# A nanobody against a putative MarR family regulator

The target was a putative MarR family transcriptional regulator from Actinomycetota.

Target sequence: MTQVPWLDDHQQRVWRAWLQVNGRLTAQMQRNMQADAGLSLPDFEVLVMLTDVESGSVRVSDLARGLQWERSRLSHHLTRMEKRGLVARAECVEDGRGAIVLLTPQGRTAIEAAAPAHVRTVRQLFIDRLDEADLAALNRITDKLLEGLPPQG

Starting nanobody, numbered sequentially rather than by an antibody scheme: EVQLVESGGGLVQAGGSLRLSCAASGFTFSSYTPTWYRQAPGKEREWVAAINSGGDAIYADSVKGRFTISRDNSKNTVYLQMNSLKPEDTAVYYCNVGRFDAYKPPEEYWGQGTQVTVSS

This is the structural model for those sequences.
Amino acid sequence: MTQVPWLDDHQQRVWRAWLQVNGRLTAQMQRNMQADAGLSLPDFEVLVMLTDVESGSVRVSDLARGLQWERSRLSHHLTRMEKRGLVARAECVEDGRGAIVLLTPQGRTAIEAAAPAHVRTVRQLFIDRLDEADLAALNRITDKLLEGLPPQG
Amino acid sequence: EVQLVESGGGLVQAGGSLRLSCAASGFTFSSYTPTWYRQAPGKEREWVAAINSGGDAIYADSVKGRFTISRDNSKNTVYLQMNSLKPEDTAVYYCNVGRFDAYKPPEEYWGQGTQVTVSS
Repeated sequence: MTQVPWLDDHQQRVWRAWLQVNGRLTAQMQRNMQADAGLSLPDFEVLVMLTDVESGSVRVSDLARGLQWERSRLSHHLTRMEKRGLVARAECVEDGRGAIVLLTPQGRTAIEAAAPAHVRTVRQLFIDRLDEADLAALNRITDKLLEGLPPQG
Repeated sequence: EVQLVESGGGLVQAGGSLRLSCAASGFTFSSYTPTWYRQAPGKEREWVAAINSGGDAIYADSVKGRFTISRDNSKNTVYLQMNSLKPEDTAVYYCNVGRFDAYKPPEEYWGQGTQVTVSS
């Protein structure tokens, strides 16, 4: 015998609000990124991953895993970014196991120019709307939720 | 405190060779990806070669096959071996390391540069 653990009215309101915040925040960040820097959020995510790695270059397979993207989606997106001069692909000299992706000078300039406006967007839409008690509560809540989710990769 | 000092530049005839060095201090060099850049008069600075912590090297198309980047972590130094030099390789060559976080101020360090002049 299975009983469905339906949400009560309060739980449903909280859950629906969470979904709305995530969807609307993402949509506004995409609009701002395009207007401020001429980049999509996927462009920005790729560029961030490339700047986050200590090596300054990443195998395509590792980049796909870090972004949680399918390999073919990433390869197609990198082709478009490469045509725009933002990234370059090169073969790994030693093992030939796939392309290495690196920032071009244009890509580095793009991410460095985009970051200040993006930080302002995150402040306006999220951080500055919350006081210290709110941020502490949100940190506790996100810690609880992340403990129950599978690791990213 | 991070410091990068380039050396090894000079005047050389076309077809010749030079070896540039970049000596680093103030950090654990083995954990960084040193990058060589160059800037010719009246042109934008351009990326030349980089070598990651695992020893994988990547090169701009204009120098592939002629330049070799290498590192000696025991001496905290990265090298650029430049062979078959051409007049268009004339530039100031810079060593760079950097750290970027999308939500914090970027950190970037440059050496002073070393002049390479290739005469025809």

Binding was never measured; every structure and outcome described here was a computed prediction.

## CDR3 on the target's helices, CDR2 on its strands and loop

Asp56His/Phe100Ile rendered the binder more potent in its predicted binding to the target. In CDR2, Asp56 had only grazed target Ile100, whereas histidine packed against the target's strand residues Ile100 and Leu102. A ring plausibly suited these hydrocarbon side chains better than a carboxylate did.

In CDR3, Phe100 had rested on target Thr51, Ile111, Glu112 and Ala115, while the smaller isoleucine lay against target Arg108 and Glu112. Binder Pro106 also met target Glu112, and binder Asp101 came near the similarly charged target Asp52. Neither swap could be credited alone, and the candidate became the parent sequence for further swaps.

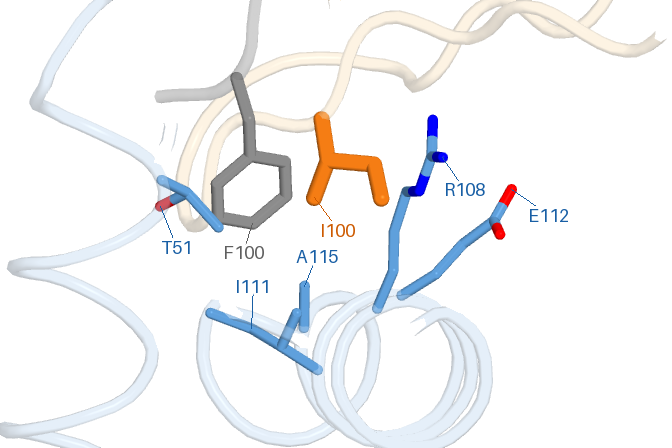
Phe100Ile, with the old side chain in gray, the new one in orange, and target Thr51, Arg108, Ile111, Glu112 and Ala115 in blue. In every panel, a dashed line is a polar contact in that particular model; a bond that most other predictions lack is treated as absent in the text.

Under Gly98Ser/Ala102Val, both in CDR3, predicted binding improved. Gly98 had scarcely reached target Arg108, but serine lay against it and formed a hydrogen bond, as a hydroxyl readily does with arginine. Binder Ala102 had touched target Phe44, and the larger valine met the hydrophobic target residues Val48 and Ile111. New hydrogen bonds joined binder Tyr37 to target Arg108 and the backbone of binder Gly54 to that of target Ser55, while the two aspartates parted. Both swaps were carried forward.

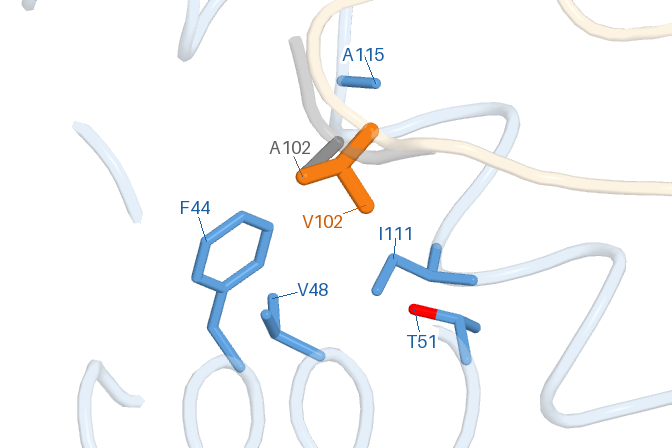
Ala102Val beside target Phe44, Val48, Thr51, Ile111 and Ala115.

If Ser53Ile/Tyr103Ile were made, binding would be expected to suffer severely. In the parent sequence, Ser53 in CDR2 hydrogen-bonded to the backbone of target Glu54, and Tyr103 in CDR3 both packed against and hydrogen-bonded to target His118. An isoleucine side chain can supply neither bond, but the candidate could not be placed reliably on the target, so the cause stayed uncertain. The parent sequence was kept.

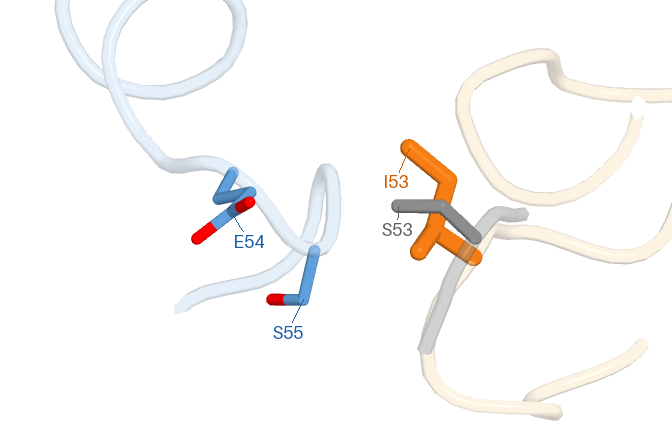
Ser53Ile with target Glu54 and Ser55.

His56Asp/Ser98Gly, which restored two starting residues, made the binder less potent in the prediction. Aspartate only brushed target Ile100 and Leu102, where histidine had packed, and glycine gave up the hydrogen bond to target Arg108. Binder Asn52, Ser53 and Gly54 also lost their bonds to the backbone of target Glu54 and Ser55, although Asn52 gained contact with target Leu102. This suggested that at least one of binder His56 and Ser98 mattered, and both stayed.

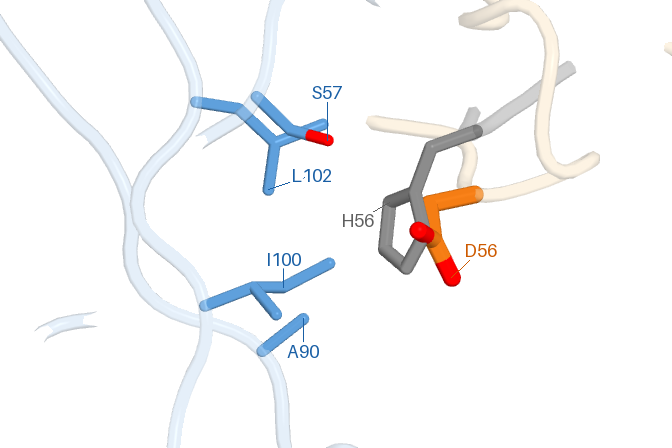
His56Asp near target Ser57, Ala90, Ile100 and Leu102.

## The target's Glu54–Ser57 loop, Glu112 and Leu102

With Ser53Thr/Glu108Asn, computed binding was improved. Binder Ser53 had bonded to the backbone of target Glu54, and threonine reached that of Ser55 as well. In CDR3, Glu108 had sat close to target Glu112, and the neutral asparagine replaced this likely repulsion with a hydrogen bond. Binder Tyr37 lost its bond to target Arg108. Both swaps entered the parent sequence.

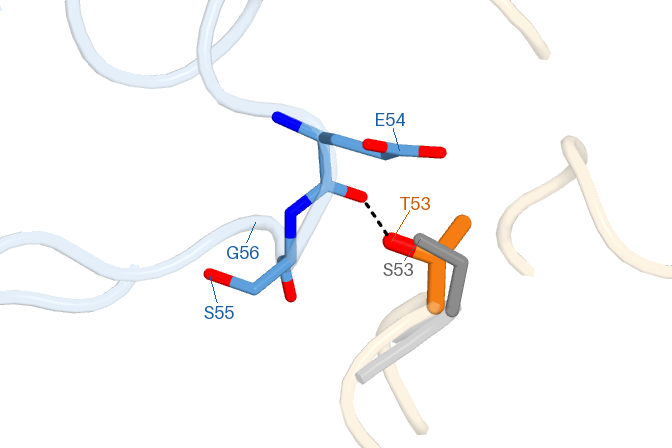
Ser53Thr alongside target Glu54, Ser55 and Gly56.

If Phe29Ile/Ser31Thr/Pro34Ala/Ile58Val were made, binding would be expected to improve. The three CDR1 positions had no consistent target contact before or after. In CDR2, Ile58 had covered target Leu102, Thr104 and Pro105, while valine kept only Leu102, and binder Asn52 gained a hydrogen bond to target Ser57. The loops may have settled differently, but the contacts did not clearly explain the gain. All four swaps were adopted.

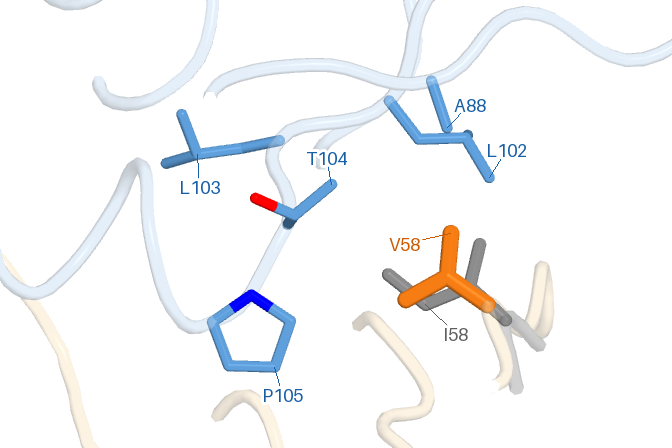
Ile58Val with target Ala88, Leu102, Thr104 and Pro105.

His56Met/Val58Leu left the binder about as potent as before in the prediction. His56 had by now acquired a hydrogen bond to target Ser57 besides its packing against target Ile100 and Leu102, and methionine retained only the Leu102 contact. Leucine extended binder position 58 from target Leu102 to Ala88 and Thr104, while binder Asn52, Thr53 and Gly54 lost bonds to the target loop. Added hydrophobic contact may have offset the lost polar contacts. Neither swap was carried forward.

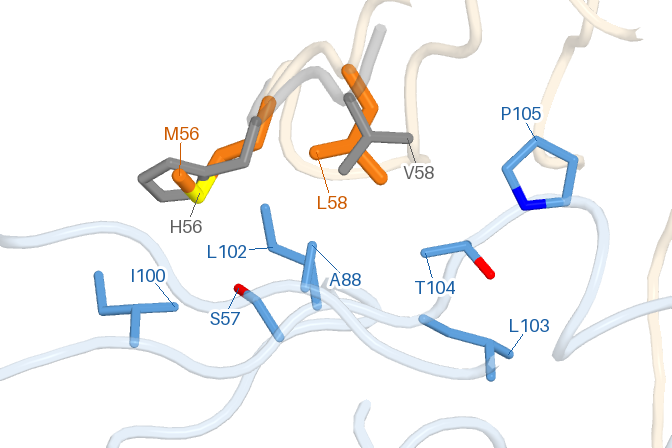
Val58Leu and His56Met among target Ser57, Ala88, Ile100, Leu102 and Thr104.

## Target Arg108, the nonpolar helix surface and the loop

Under Gly54Ser/His56Asn/Ser98Gly/Val102Ala, modelled binding was impaired. Binder position 54 lost its backbone bond to target Ser55, asparagine kept only histidine's contact with target Leu102, and glycine lost the bonds to target Arg108. Binder Val102 had nestled against target Phe44, Ile111 and Ala115, which the shorter alanine hardly reached. Binder Asp101 also returned to the vicinity of target Asp52. With losses in both loops, no single swap could be blamed, and the parent sequence stood.

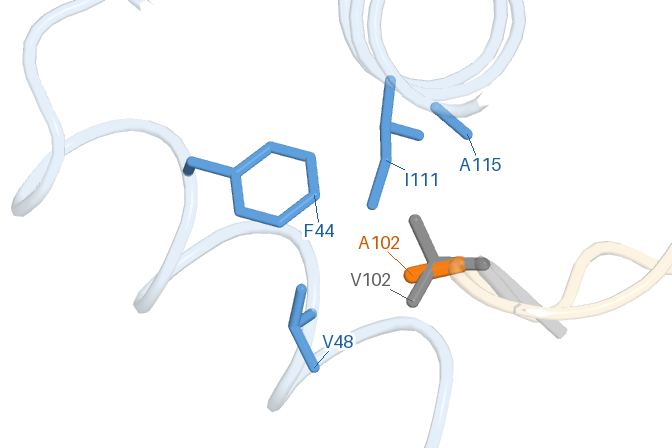
Val102Ala facing target Phe44, Val48, Ile111 and Ala115.

Had Ser98Glu/Ile100Tyr been adopted, predicted binding would have been badly compromised. Glutamate might seem a natural partner for target Arg108, but it merely lay against it, without serine's hydrogen bonds, and brought a negative charge close to target Glu112. Binder Ile100 had touched target Thr51 and Arg108, whereas tyrosine met Thr51, Ile111 and Glu112. Binder Thr33 also let go of target Arg108, and binder Asn52 lost its bond to target Ser57. Repulsion and a disturbed grip on the arginine were plausible causes, and the candidate was dropped.

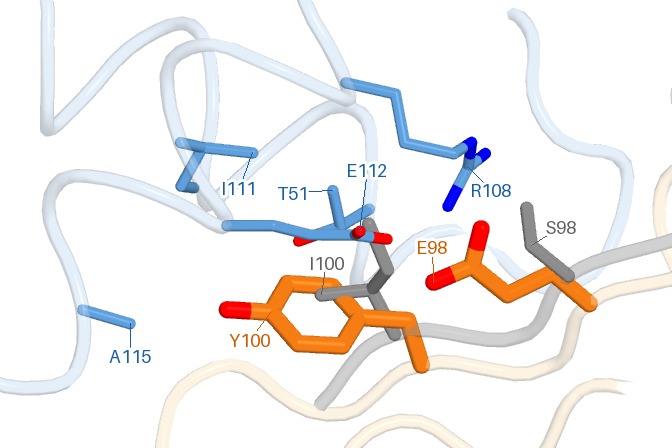
Ile100Tyr and Ser98Glu with target Thr51, Arg108, Ile111 and Glu112.

Thr53Glu/Arg99Phe rendered the binder neither clearly more nor less potent in the prediction. Glutamate rested on target Ser55 without threonine's bonds to the loop backbone, and CDR3 position 99 only skimmed target Arg108 with either side chain. Unless the swaps offset each other, the bonds from Thr53 were dispensable. The parent sequence remained unchanged.

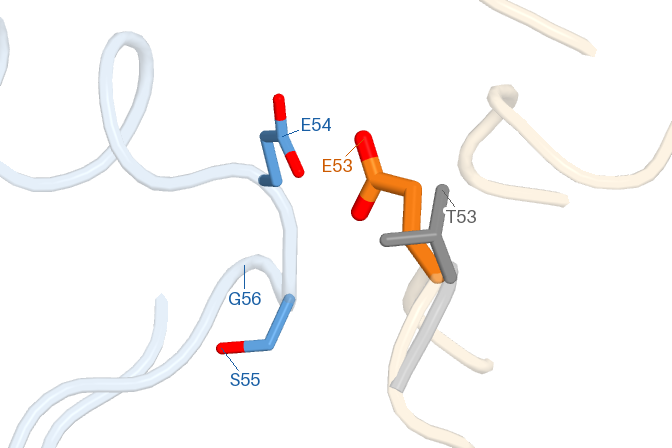
Thr53Glu next to target Glu54, Ser55 and Gly56.

Under Thr33Ile/Thr35Ser/Asn52Leu/Asn108Asp, predicted binding was greatly impaired. In the parent sequence, CDR1 Thr33 hydrogen-bonded to target Arg108 and Thr35 rested on target Pro105. Binder Asn52 bonded to target Ser55, Gly56 and Ser57, and binder Asn108 to target Glu112. Isoleucine and leucine removed polar groups, while aspartate restored a negative charge at a position that had faced glutamate. No trustworthy complex emerged to test these explanations, and the swaps were discarded.

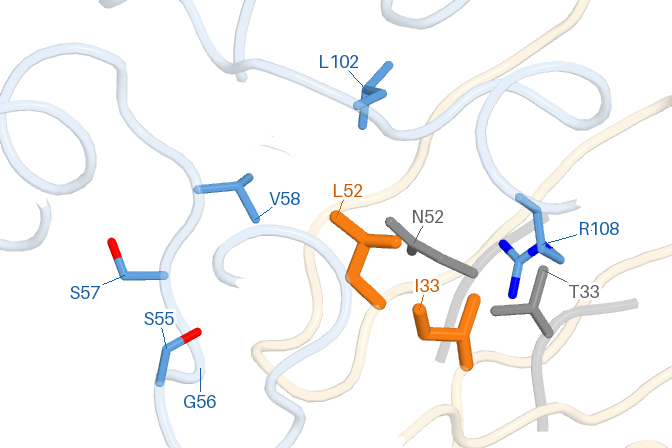
Asn52Leu and Thr33Ile with target Ser55, Gly56, Ser57 and Arg108.

If Thr33Ser/Asn52Met/Gly54His/Asn108Ser were made, binding would be expected to weaken sharply. Serine at binder position 33 kept the hydrogen bond to target Arg108 but not the packing. Methionine made none of Asn52's bonds to the target loop, and histidine lost Gly54's backbone bond to target Ser55, suggesting that this turn accommodated bulk poorly. Binder Ser108 no longer reached target Glu112, which bonded to binder Ser98 instead, and binder Val102 left target Ala115. The parent sequence was retained.

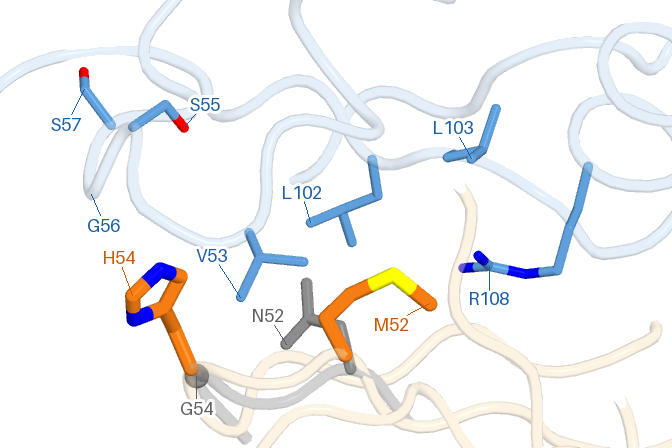
Asn52Met and Gly54His near target Ser55, Gly56, Ser57 and Leu102.

## Target His118 and the strand surface

Thr53Gln/His56Arg/Ile100Gln/Tyr103Asn made the binder far less potent in the computed result. Binder Gln53 lost threonine's bonds to the target loop. Arginine formed a salt bridge with target Glu94 and still touched target Ile100, but released Ser57 and Leu102. Binder position 100 shifted from target Thr51 and Arg108 to Glu112, and the short Asn103 lost tyrosine's hold on target His118. The salt bridge apparently could not repay these losses, and the candidate was set aside.

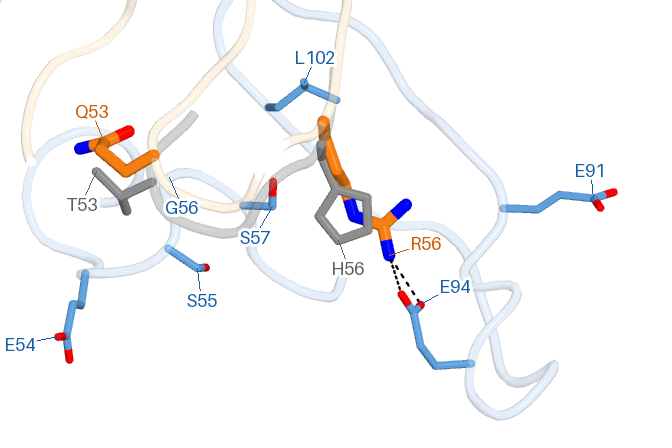
His56Arg and Thr53Gln with target Glu54, Ser55, Ser57, Glu94 and Leu102.

With Val102Met/Tyr103Leu, modelled binding was severely impaired. Methionine kept valine's contacts with target Phe44, Ile111 and Ala115 and added Ala114 and His118, while binder Ile100 gained target Ile111. Leucine, lacking tyrosine's ring and hydroxyl, only grazed target His118 and Val119. Losing the tyrosine was a likely cause, though crowding by methionine could not be excluded. Neither swap was kept.

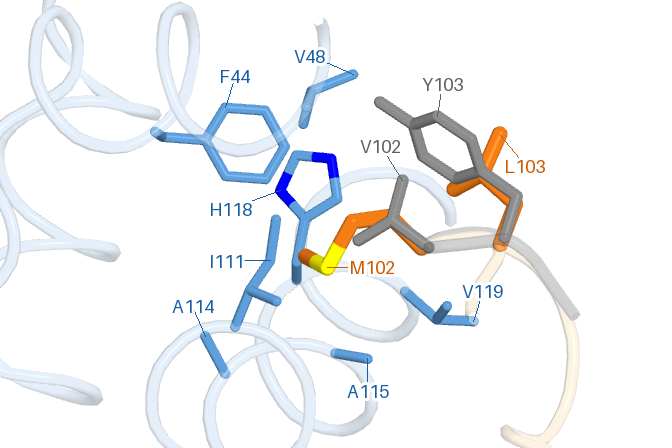
Val102Met and Tyr103Leu beside target Phe44, Ile111, Ala115, His118 and Val119.

If Thr35Leu/His56Asp were made, binding would be expected to fall steeply. Binder Thr35 had rested on target Pro105, whereas the larger leucine met target Arg108. Aspartate touched target Val58 in place of histidine's partners Ser57, Ile100 and Leu102. Target Pro105 lost binder Ala50 and gained Tyr37, and binder Asn52 and Thr53 lost bonds to the target backbone. Together these changes suggested that the nanobody had shifted on the target. The candidate was rejected.

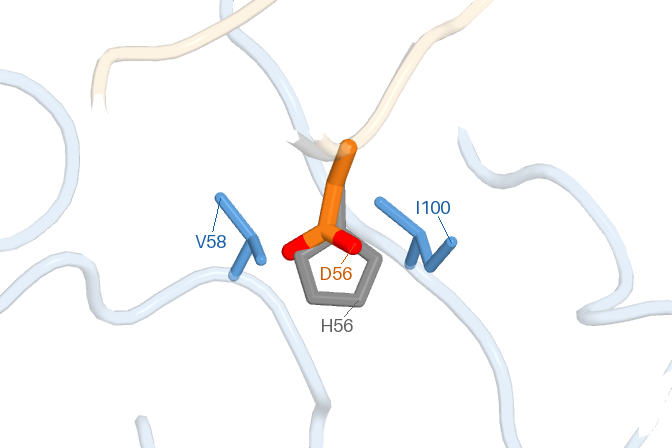
His56Asp with target Val58 and Ile100, the previous binder overlaid on the new pose.

His56Leu/Val58Thr/Ile100Val/Tyr103Phe rendered the binder far less potent in the prediction. Leucine and phenylalanine removed the groups that had hydrogen-bonded to target Ser57 and His118. Threonine added polarity where valine had met target Leu102, and valine shortened the side chain that had touched target Thr51 and Arg108. The binder found no reliable placement, so the share of each swap was unknown, and none was adopted.

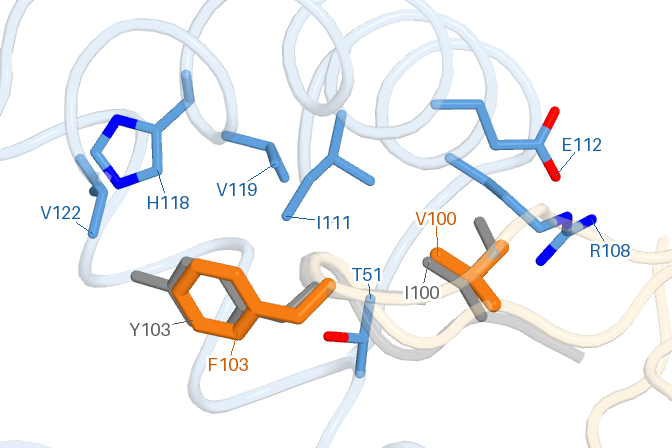
Ile100Val and Tyr103Phe with target Thr51, Arg108, His118 and Val119.

## The interface as a whole

The best design carried Phe29Ile/Ser31Thr/Pro34Ala/Ser53Thr/Asp56His/Ile58Val/Gly98Ser/Phe100Ile/Ala102Val/Glu108Asn. It was predicted to bind far better than the starting nanobody, with a confidently modelled interface.

Final sequence: EVQLVESGGGLVQAGGSLRLSCAASGFTISTYTATWYRQAPGKEREWVAAINTGGHAVYADSVKGRFTISRDNSKNTVYLQMNSLKPEDTAVYYCNVSRIDVYKPPENYWGQGTQVTVSS

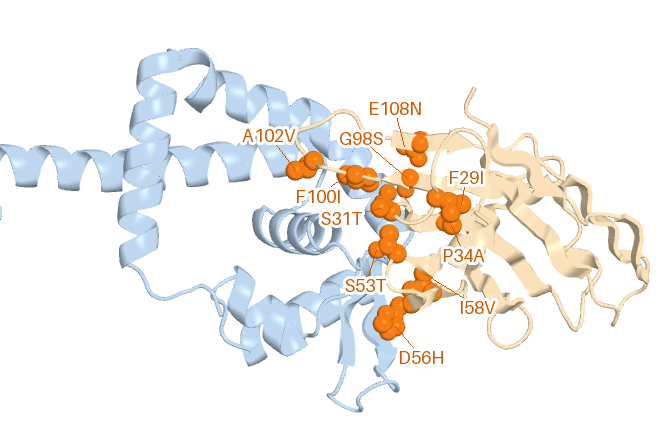
The final complex, with the target in pale blue, the binder in pale orange and side chains that differ from the start as orange spheres.

Because swaps always came in groups, preferences at single positions remained inferences. At the target's Glu54–Ser57 loop, the predictions favored a compact, hydrogen-bonding turn with binder Asn52 and Gly54, while position 53 allowed glutamate as well as threonine. Over target Ile100, Leu102 and Pro105, they favored uncharged packing from binder His56, Val58, Thr35, Trp47 and Ala50, with Met56 and Leu58 tolerated as a pair.

Along the target's helices, they favored small hydroxyl side chains at binder positions 33 and 98 to hold target Arg108, and a neutral amide at binder position 108 opposite target Glu112. Medium-sized hydrophobic side chains suited binder positions 100 and 102. Binder Tyr103 paired with target His118, and every candidate that replaced it was predicted to do far worse.

The predictions argued against acidic side chains at binder positions 56, 98 and 108, against greater bulk at 35 and 54, and against hydrophobic replacements for Asn52.